The target was a DUF4304 domain-containing protein from a marine sediment metagenome, possibly a single domain of it.

Target sequence: MAKYASTTTVAPEKSRGEIERVLKRYGADGFQYATQGNRAGVAFTVNKIMVKISLTLPSEADDEIRLDRWGGVDYESRIKNRLDQALRQRWRALFLVVKAKLESVESGIETFEEAFMPHMVIPTGEHAGKTVGEIMLPTFTRALESGVMPKLLEMG

Starting minibinder, 65 residues: MLKKLKAAQSMLYKNKVLKADEATYINEDPIEVKGVFDENNKPVEMTVDGESFEDVLAEYKKEQQ

Computed backbone of the complex, before any changes:
């Protein structure tokens, strides 16, 4: 009786390689991924526009990772398995999002700037290094709560 | 050799934005740059295609003599 070999789970390194390949196909200068503790980020530049996408990685401190269904701390081996699977899923999801955005741009549904607007890095000035989303989200949230849209270009 | 220096510059520039402890950059050649950074975002280790950046820089300077 033969046992089936299963390659059912894509490793984070493979998902990062897929991101790199799709970005290269669409004209990015390169691909950078980086970590700090349980945070990760990716960055790339297309036509002088730098895009930064940050994500929080799963950790053993997360209740969904460390606790069993009864609310107690699970076995170490189960915690590590859940962490590994959650990491694989996180990087896979990032790949699928980036690919979908690039396909949208390729098909003409939106421009590159439209697809990546929240993630575009501001290159100079007071907000240099922040993304458009980091600047705009608090203002947009306040507008939803108040029903009034402030002048975005004049908001610091 | 100049391509390797430009790749290292690209990683350093992107890490000023990412501000991470560890980074890997791969360009279209490909050239792979890896870095480890301290809490002030200063590189403490950096390799280009597995070779230490100090060696890459020293070889570049030798070529310019």
């Amino acid at each position: 009786m033969a046992k089936y070999a299963s390659t059912t789970t894509v490793a984070p390194e493979k998902s990062r390689g897929e991101i790199e390949r799709v970005l290269k196909r669409y004209g990015a200068d390169g691909f950078q991924y980086a970590t700090q503790g349980n945070r990760a980020g990716v960055a790339f530049t297309v036509n002088k526009i730098m895009v930064k996408i940050s994500l929080t990685l799963p950790s053993e401190a997360d209740d969904e990772i460390r606790l069993d269904r009864w609310g107690g701390v699970d076995y170490e081996s189960r915690i590590k398995n859940r962490l590994d699977q959650a990491l694989r899923q996180r990087w896979r999801a990032l790949f699928l999002v980036v690919k979908a955005k690039l396909e949208s741009v390729e098909s003409g549904i939106e421009t590159f700037e439209e697809a990546f607007m929240p993630h575009m890095v501001i290159p100079t000035g007071e907000h240099a290094g922040k993304t458009v989303g980091e600047i705009m989200l608090p203002t947009f949230t306040r507008a939803l709560e108040s029903g009034v849209m402030p002048k975005l270009l004049e908001m610091g | 050799m100049l391509k390797k220096l430009k790749a290292a510059q690209s990683m350093l520039y992107k890490n000023k934005v990412l501000k991470a402890d560890e980074a890997t950059y791969i360009n279209e050649d490909p050239i792979e740059v890896k870095g480890v950074f301290d809490e002030n975002n200063k590189p403490v280790e950096m390799t280009v295609d597995g070779e230490s950046f100090e060696d890459v820089l020293a070889e570049y300077k030798k070529e310019q003599q």

All structures and binding effects here are computed estimates, which experiments would have to confirm.

The first design combined K19→Y and A23→G, and it seemed, by prediction, to bind far less strongly than the starting minibinder, which remained the incumbent. Binder K19, in a loop, had only grazed target Q36, while A23, in the first strand, had rested against target Q32 and A34. The variant had no reliable pose. Glycine removes the packing methyl group and favors strands poorly, which may have mattered, but the two mutations were not separated.

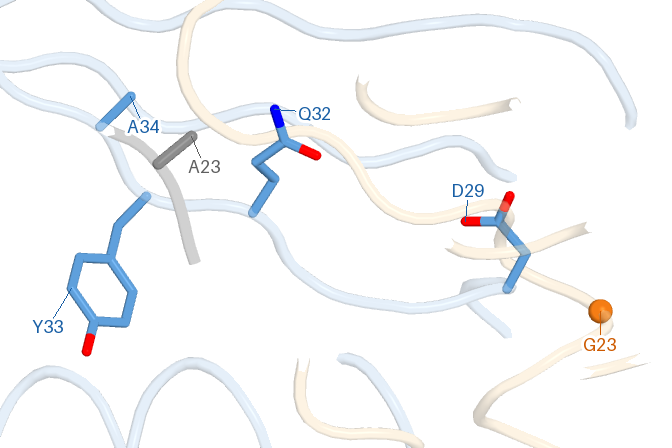
A23→G overlaid on the incumbent's pose near target Q32, Y33 and A34, with the old side chain gray, the new one orange and target residues blue. Here and below, any dashes link polar atoms that lie close in one sampled model; some don't hold up in repeat predictions, and the text doesn't count them.

What L18→R with K19→R did was sharply reduce predicted binding. L18, in the binder's first helix, had lain against target Q32, A34, G41, A43 and K52. No convincing complex emerged. A plausible reading is that arginine brought a positive charge onto a largely nonpolar patch beside a target lysine, although K19→R could have contributed.

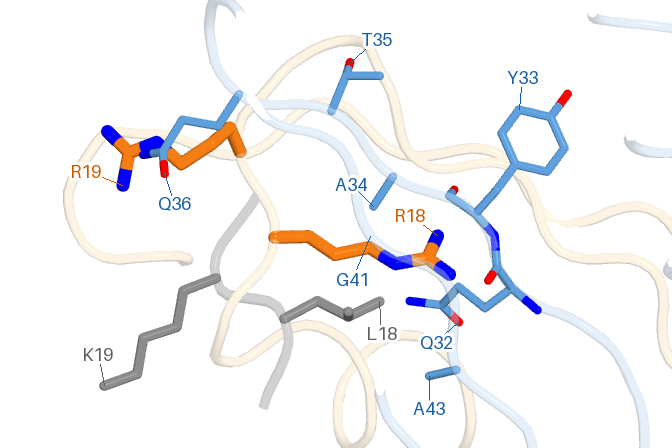
L18→R and K19→R overlaid on the incumbent's pose near target Q32, A34, Q36, G41 and A43.

With L18→V and K19→V, predicted binding went down steeply, again without a dependable pose. Valine kept binder position 18 hydrophobic, but it is shorter than leucine and less comfortable in a helix. It may have been unable to span the patch from target Q32 to K52, though the second valine confounded the comparison.

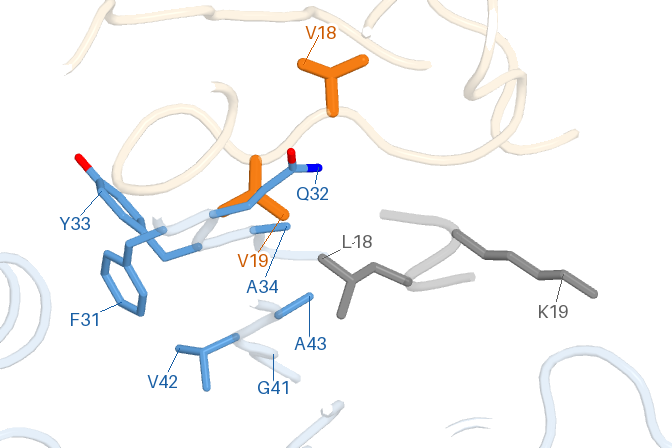
L18→V and K19→V overlaid on the incumbent's pose near target Q32, A34, G41 and A43.

The next design carried P30→D alone, and its predicted affinity was far lower than the incumbent's. P30, in the binder's second strand, had made no consistent contact with the target, and the variant could not be placed with confidence. The contacts did not explain the loss.

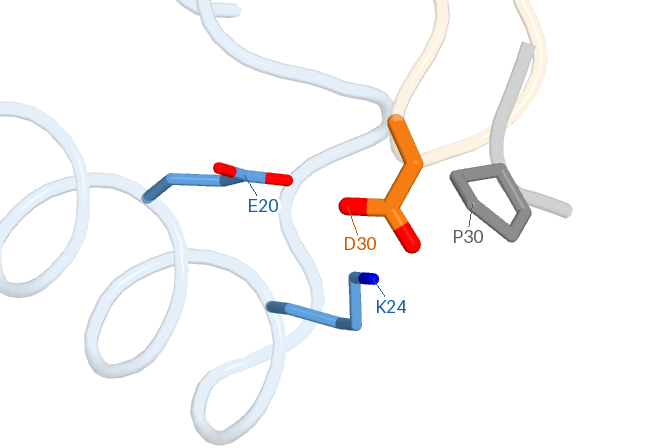
P30→D overlaid on the incumbent's pose near target E20 and K24.

The A23→E variant appeared to bind much less strongly in the prediction, and its pose was unresolved. This single mutation put a long, charged side chain where the binder's alanine had fitted against target Q32 and A34. Together with the earlier glycine variant, it suggested a snug site suited to a small nonpolar group.

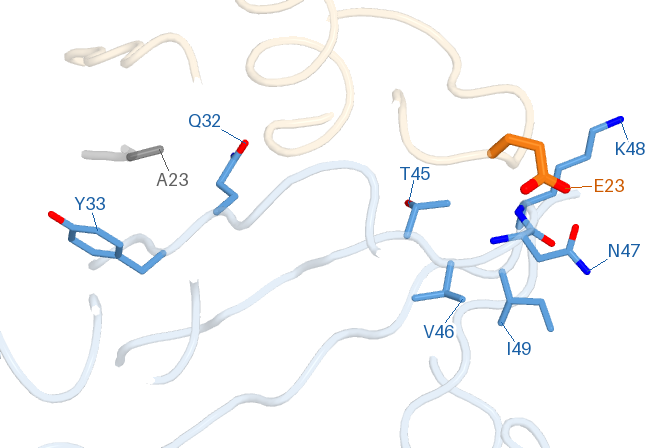
A23→E overlaid on the incumbent's pose, with target Q32, Y33 and T45 among the residues drawn.

The effect of N15→H with K19→S was to cut predicted binding heavily, so the starting sequence stayed the incumbent. Binder N15, in the first helix, had only brushed target Q32 and A34, and K19 was similarly peripheral. No trustworthy pose was found, and such light contacts offered little explanation. Every design that altered K19 had fared badly, but each had carried another mutation too.

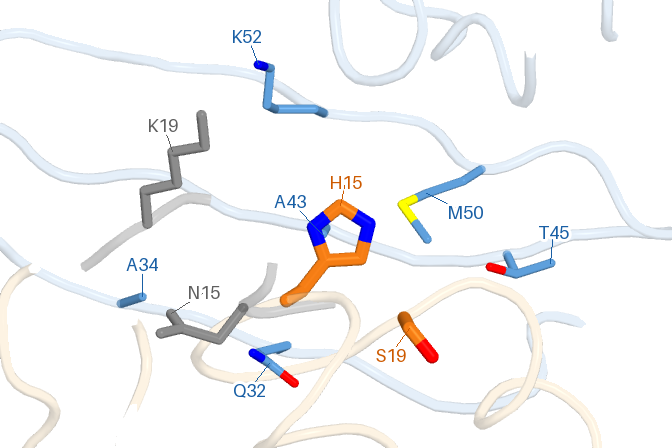
N15→H and K19→S overlaid on the incumbent's pose near target Q32, A34, A43 and K52.

With A20→G, predicted binding went up, and this design became the incumbent. In the loop between the binder's first helix and first strand, alanine had leaned on target A34 and T35, whereas glycine only skimmed A34, T35 and Q36. Binder L18 gained packing against target V42, while binder Y25 lost its hydrogen bond to the backbone of target D29. Since position 20 itself touched less, the benefit probably came from glycine's backbone freedom, which may have let the helix and strand settle better.

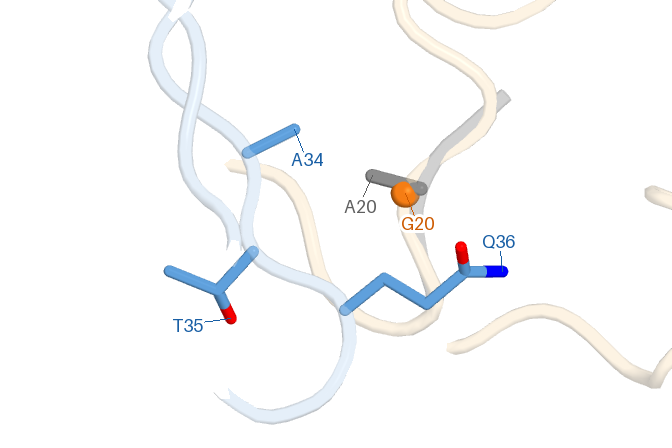
A20→G beside target A34, T35 and Q36.

For E22→L, computed affinity was far lower than that of the new incumbent, and no credible pose remained. E22, in the binder's first strand, had been hydrogen-bonded to target T35, backbone to backbone. Leucine could in principle make the same bond, so the contacts left this result unexplained.

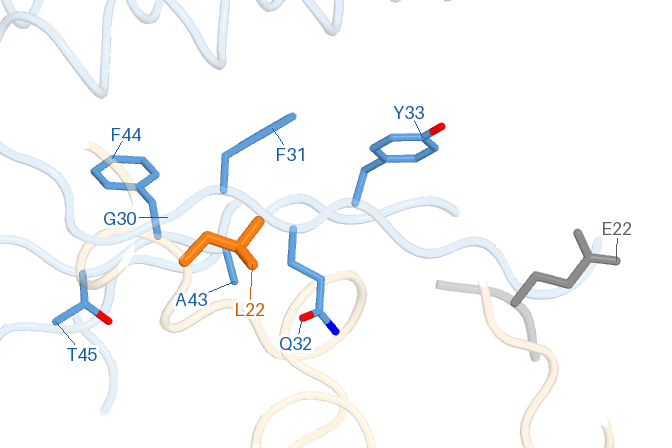
E22→L overlaid on the incumbent's pose, with target F31, Q32 and Y33 among the residues drawn.

The design with T24→Y and Y25→Q seemed to bind far less strongly than the incumbent, according to the prediction. Binder T24 had paired with the backbone of target Y33 and packed against that residue, while Y25 had covered target G30 and Q32. The variant had no well-defined pose. Giving up a strand-favoring threonine and a flat packing ring could each have weakened the pairing of binder and target strands.

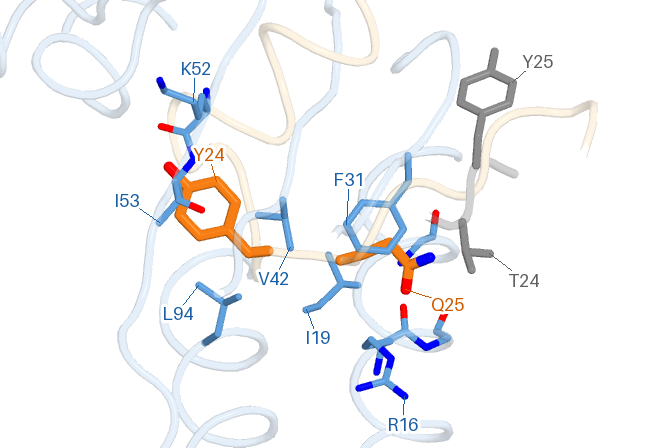
T24→Y and Y25→Q overlaid on the incumbent's pose, with target E20, F31 and V42 among the residues drawn.

What K16→E and P30→D did together was boost predicted binding, and both were carried forward. Position 16, in the binder's first helix, had no consistent target contact before or after. Binder D30 formed a salt bridge with target K24, where proline had offered nothing, although it also sat near the like charge of target E20. Binder Y25 regained its hydrogen bond to the backbone of target D29, added another to that residue and packed against target F31. The salt bridge was an appealing explanation, but P30→D alone had fared badly in the starting sequence. Its value may have depended on G20, E16 or both.

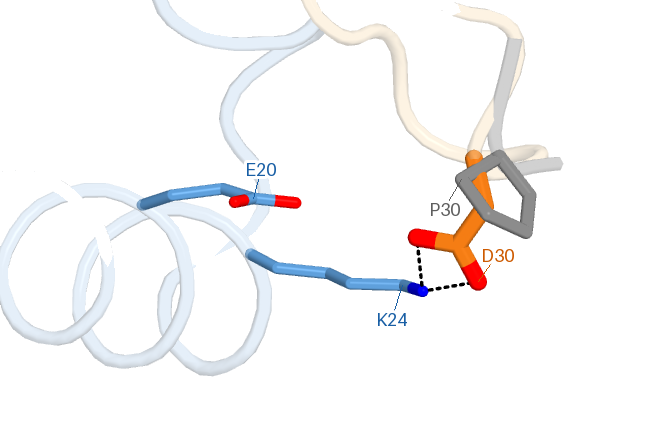
P30→D beside target E20 and K24.

With Y25→H and E28→N, predicted binding stayed about where it was, and the incumbent was kept. Binder H25 hydrogen-bonded to and packed against target Q32, but gave up tyrosine's contacts with target D29, G30 and F31. In the following loop, binder N28 kept the backbone hydrogen bond to target K24. It traded backbone pairing with target D29 for packing there and a hydrogen bond to the backbone of target A28. Binder A23 also lost touch with target Q32. The gains and losses may simply have cancelled.

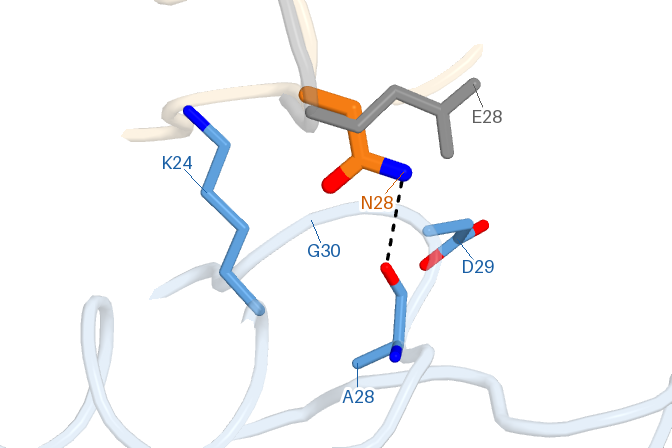
E28→N among target K24, A28, D29 and G30.

The design with E22→Y and E28→H had a higher predicted affinity than the incumbent and replaced it, keeping both mutations. Binder Y22 made the same backbone bond to target T35 as glutamate had. Binder H28 preserved the backbone bonds to target K24 and D29 and added a further hydrogen bond to the D29 backbone, while binder A23 slipped off target Q32. The extra bond, removal of an acid near target D29, or tyrosine's preference for strands could each have helped. Neither mutation was tested alone.

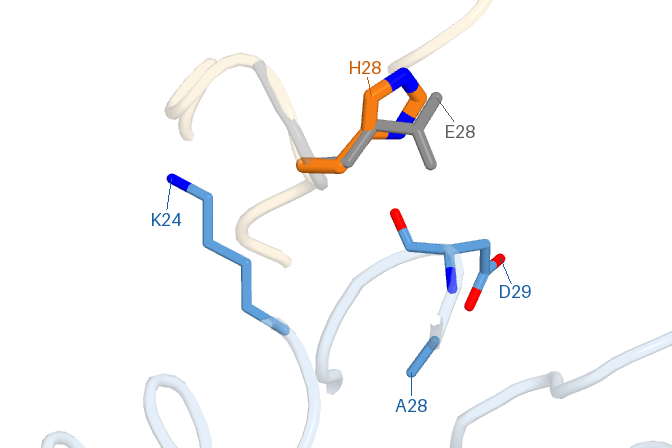
E28→H beside target K24, A28 and D29.

The variant with D21→S and Y25→A seemed, in the model, to bind less strongly than the incumbent. At the start of the binder's first strand, S21 reproduced aspartate's backbone pairing with target T35 and its hydrogen bond and packing with Q36. Binder A25, however, retained only packing against target Q32, and H28 lost its extra bond to target D29. New backbone bonds from binder L18 and K19 to target R39, and packing of binder T24 on target Y33, evidently did not compensate. The missing ring and hydroxyl at position 25 were the likelier cause.

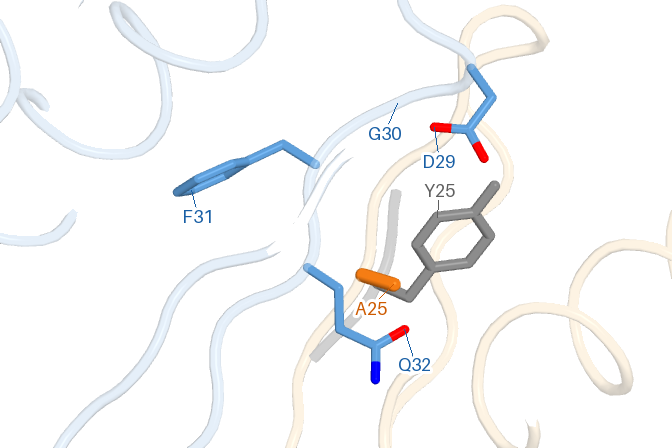
Y25→A beside target D29, G30, F31 and Q32.

Introducing V17→D with G20→Y greatly reduced predicted binding and left no secure pose. V17, in the binder's first helix, had nestled against target M50, K52 and V121. Aspartate would suit the two hydrophobic neighbors poorly, even with a lysine nearby. Tyrosine would also add bulk and restrict the loop where glycine had helped, so either mutation could have been responsible.

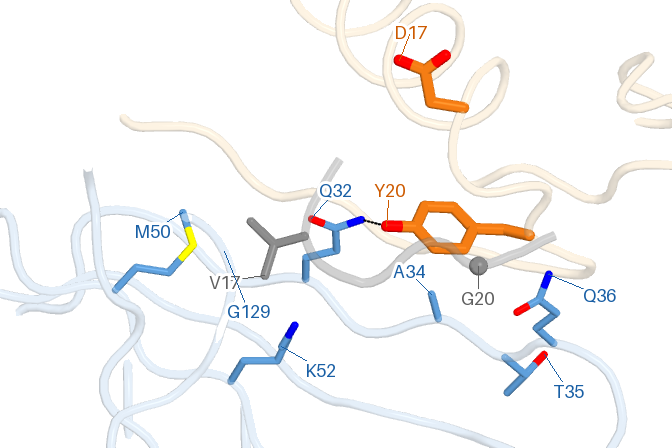
V17→D and G20→Y near target A34, T35, Q36, M50 and K52.

With L18→V and D30→F, predicted binding fell a long way. Binder V18 reached only target G41 and K52, losing Q32, A34, V42 and A43, which supported the earlier suspicion that valine was too short. Binder F30 gave up the salt bridge and made only glancing contact with target E20 and K24, though binder H28 gained packing on K24. Both mutated sites lost interactions, so their shares of the decline were unknown.

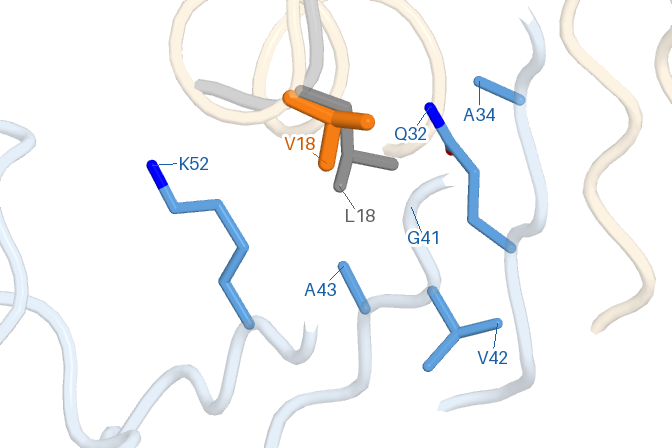
L18→V beside target Q32, A34, G41, V42, A43 and K52.

For L18→Y alone, predicted affinity was far lower than the incumbent's. The binder's tyrosine packed against target A34, A40, G41 and K52 and hydrogen-bonded to the A40 backbone, but no longer reached Q32, V42 or A43. Binder V17 gained a backbone bond to target K52 and packing on G129, while binder D21 lost its hydrogen bond to target Q36. The rigid ring apparently could not sit where leucine had, and the new contacts did not make up for that.

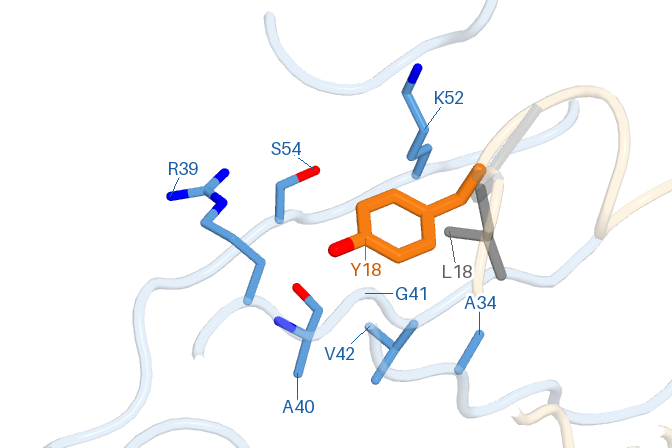
L18→Y beside target A34, A40, G41, V42 and K52.

The best design overall therefore carried K16→E, A20→G, E22→Y, P30→D and E28→H. It was predicted to bind far better than the starting minibinder, with a confidently modelled interface.

Final sequence: MLKKLKAAQSMLYKNEVLKGDYATYINHDDIEVKGVFDENNKPVEMTVDGESFEDVLAEYKKEQQ

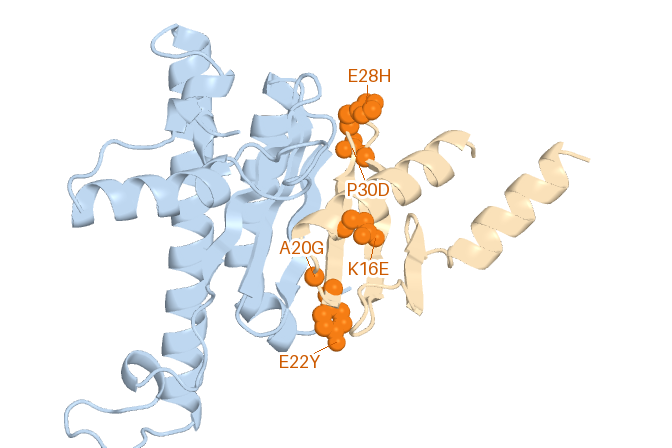
The final complex, with the target pale blue, the binder pale orange and the side chains that differ from the start shown as orange spheres.

The predictions favored a binder that laid a strand along the target's F31 to T35 segment and packed a helix beside it. Binder D21, Y22, T24 and I26 supplied the backbone pairing. Along that strand, the preferred side chains were a small alanine at 23, against target A34, and a hydrogen-bonding ring at 25, with tyrosine spanning target D29 to Q32 and histidine tolerated alongside N28.

In the helix, the clearest preference was for leucine at binder position 18, over target A34 and G41 to A43, next to a hydrophobic V17 against target M50 and V121. Binder M11 on target Q32, Y13 on target M50 and the salt bridge from K14 to target D29 persisted but were never varied. The models also favored glycine in the loop at 20 and, as parts of paired mutations, histidine at 28 and aspartate at 30 facing target D29 and K24.

The predictions argued against tyrosine at binder position 18, glutamate at 23 and leucine at 22. Less directly, they disfavored valine or arginine at 18, a charge at 17, bulk at 20 and loss of the ring at 25.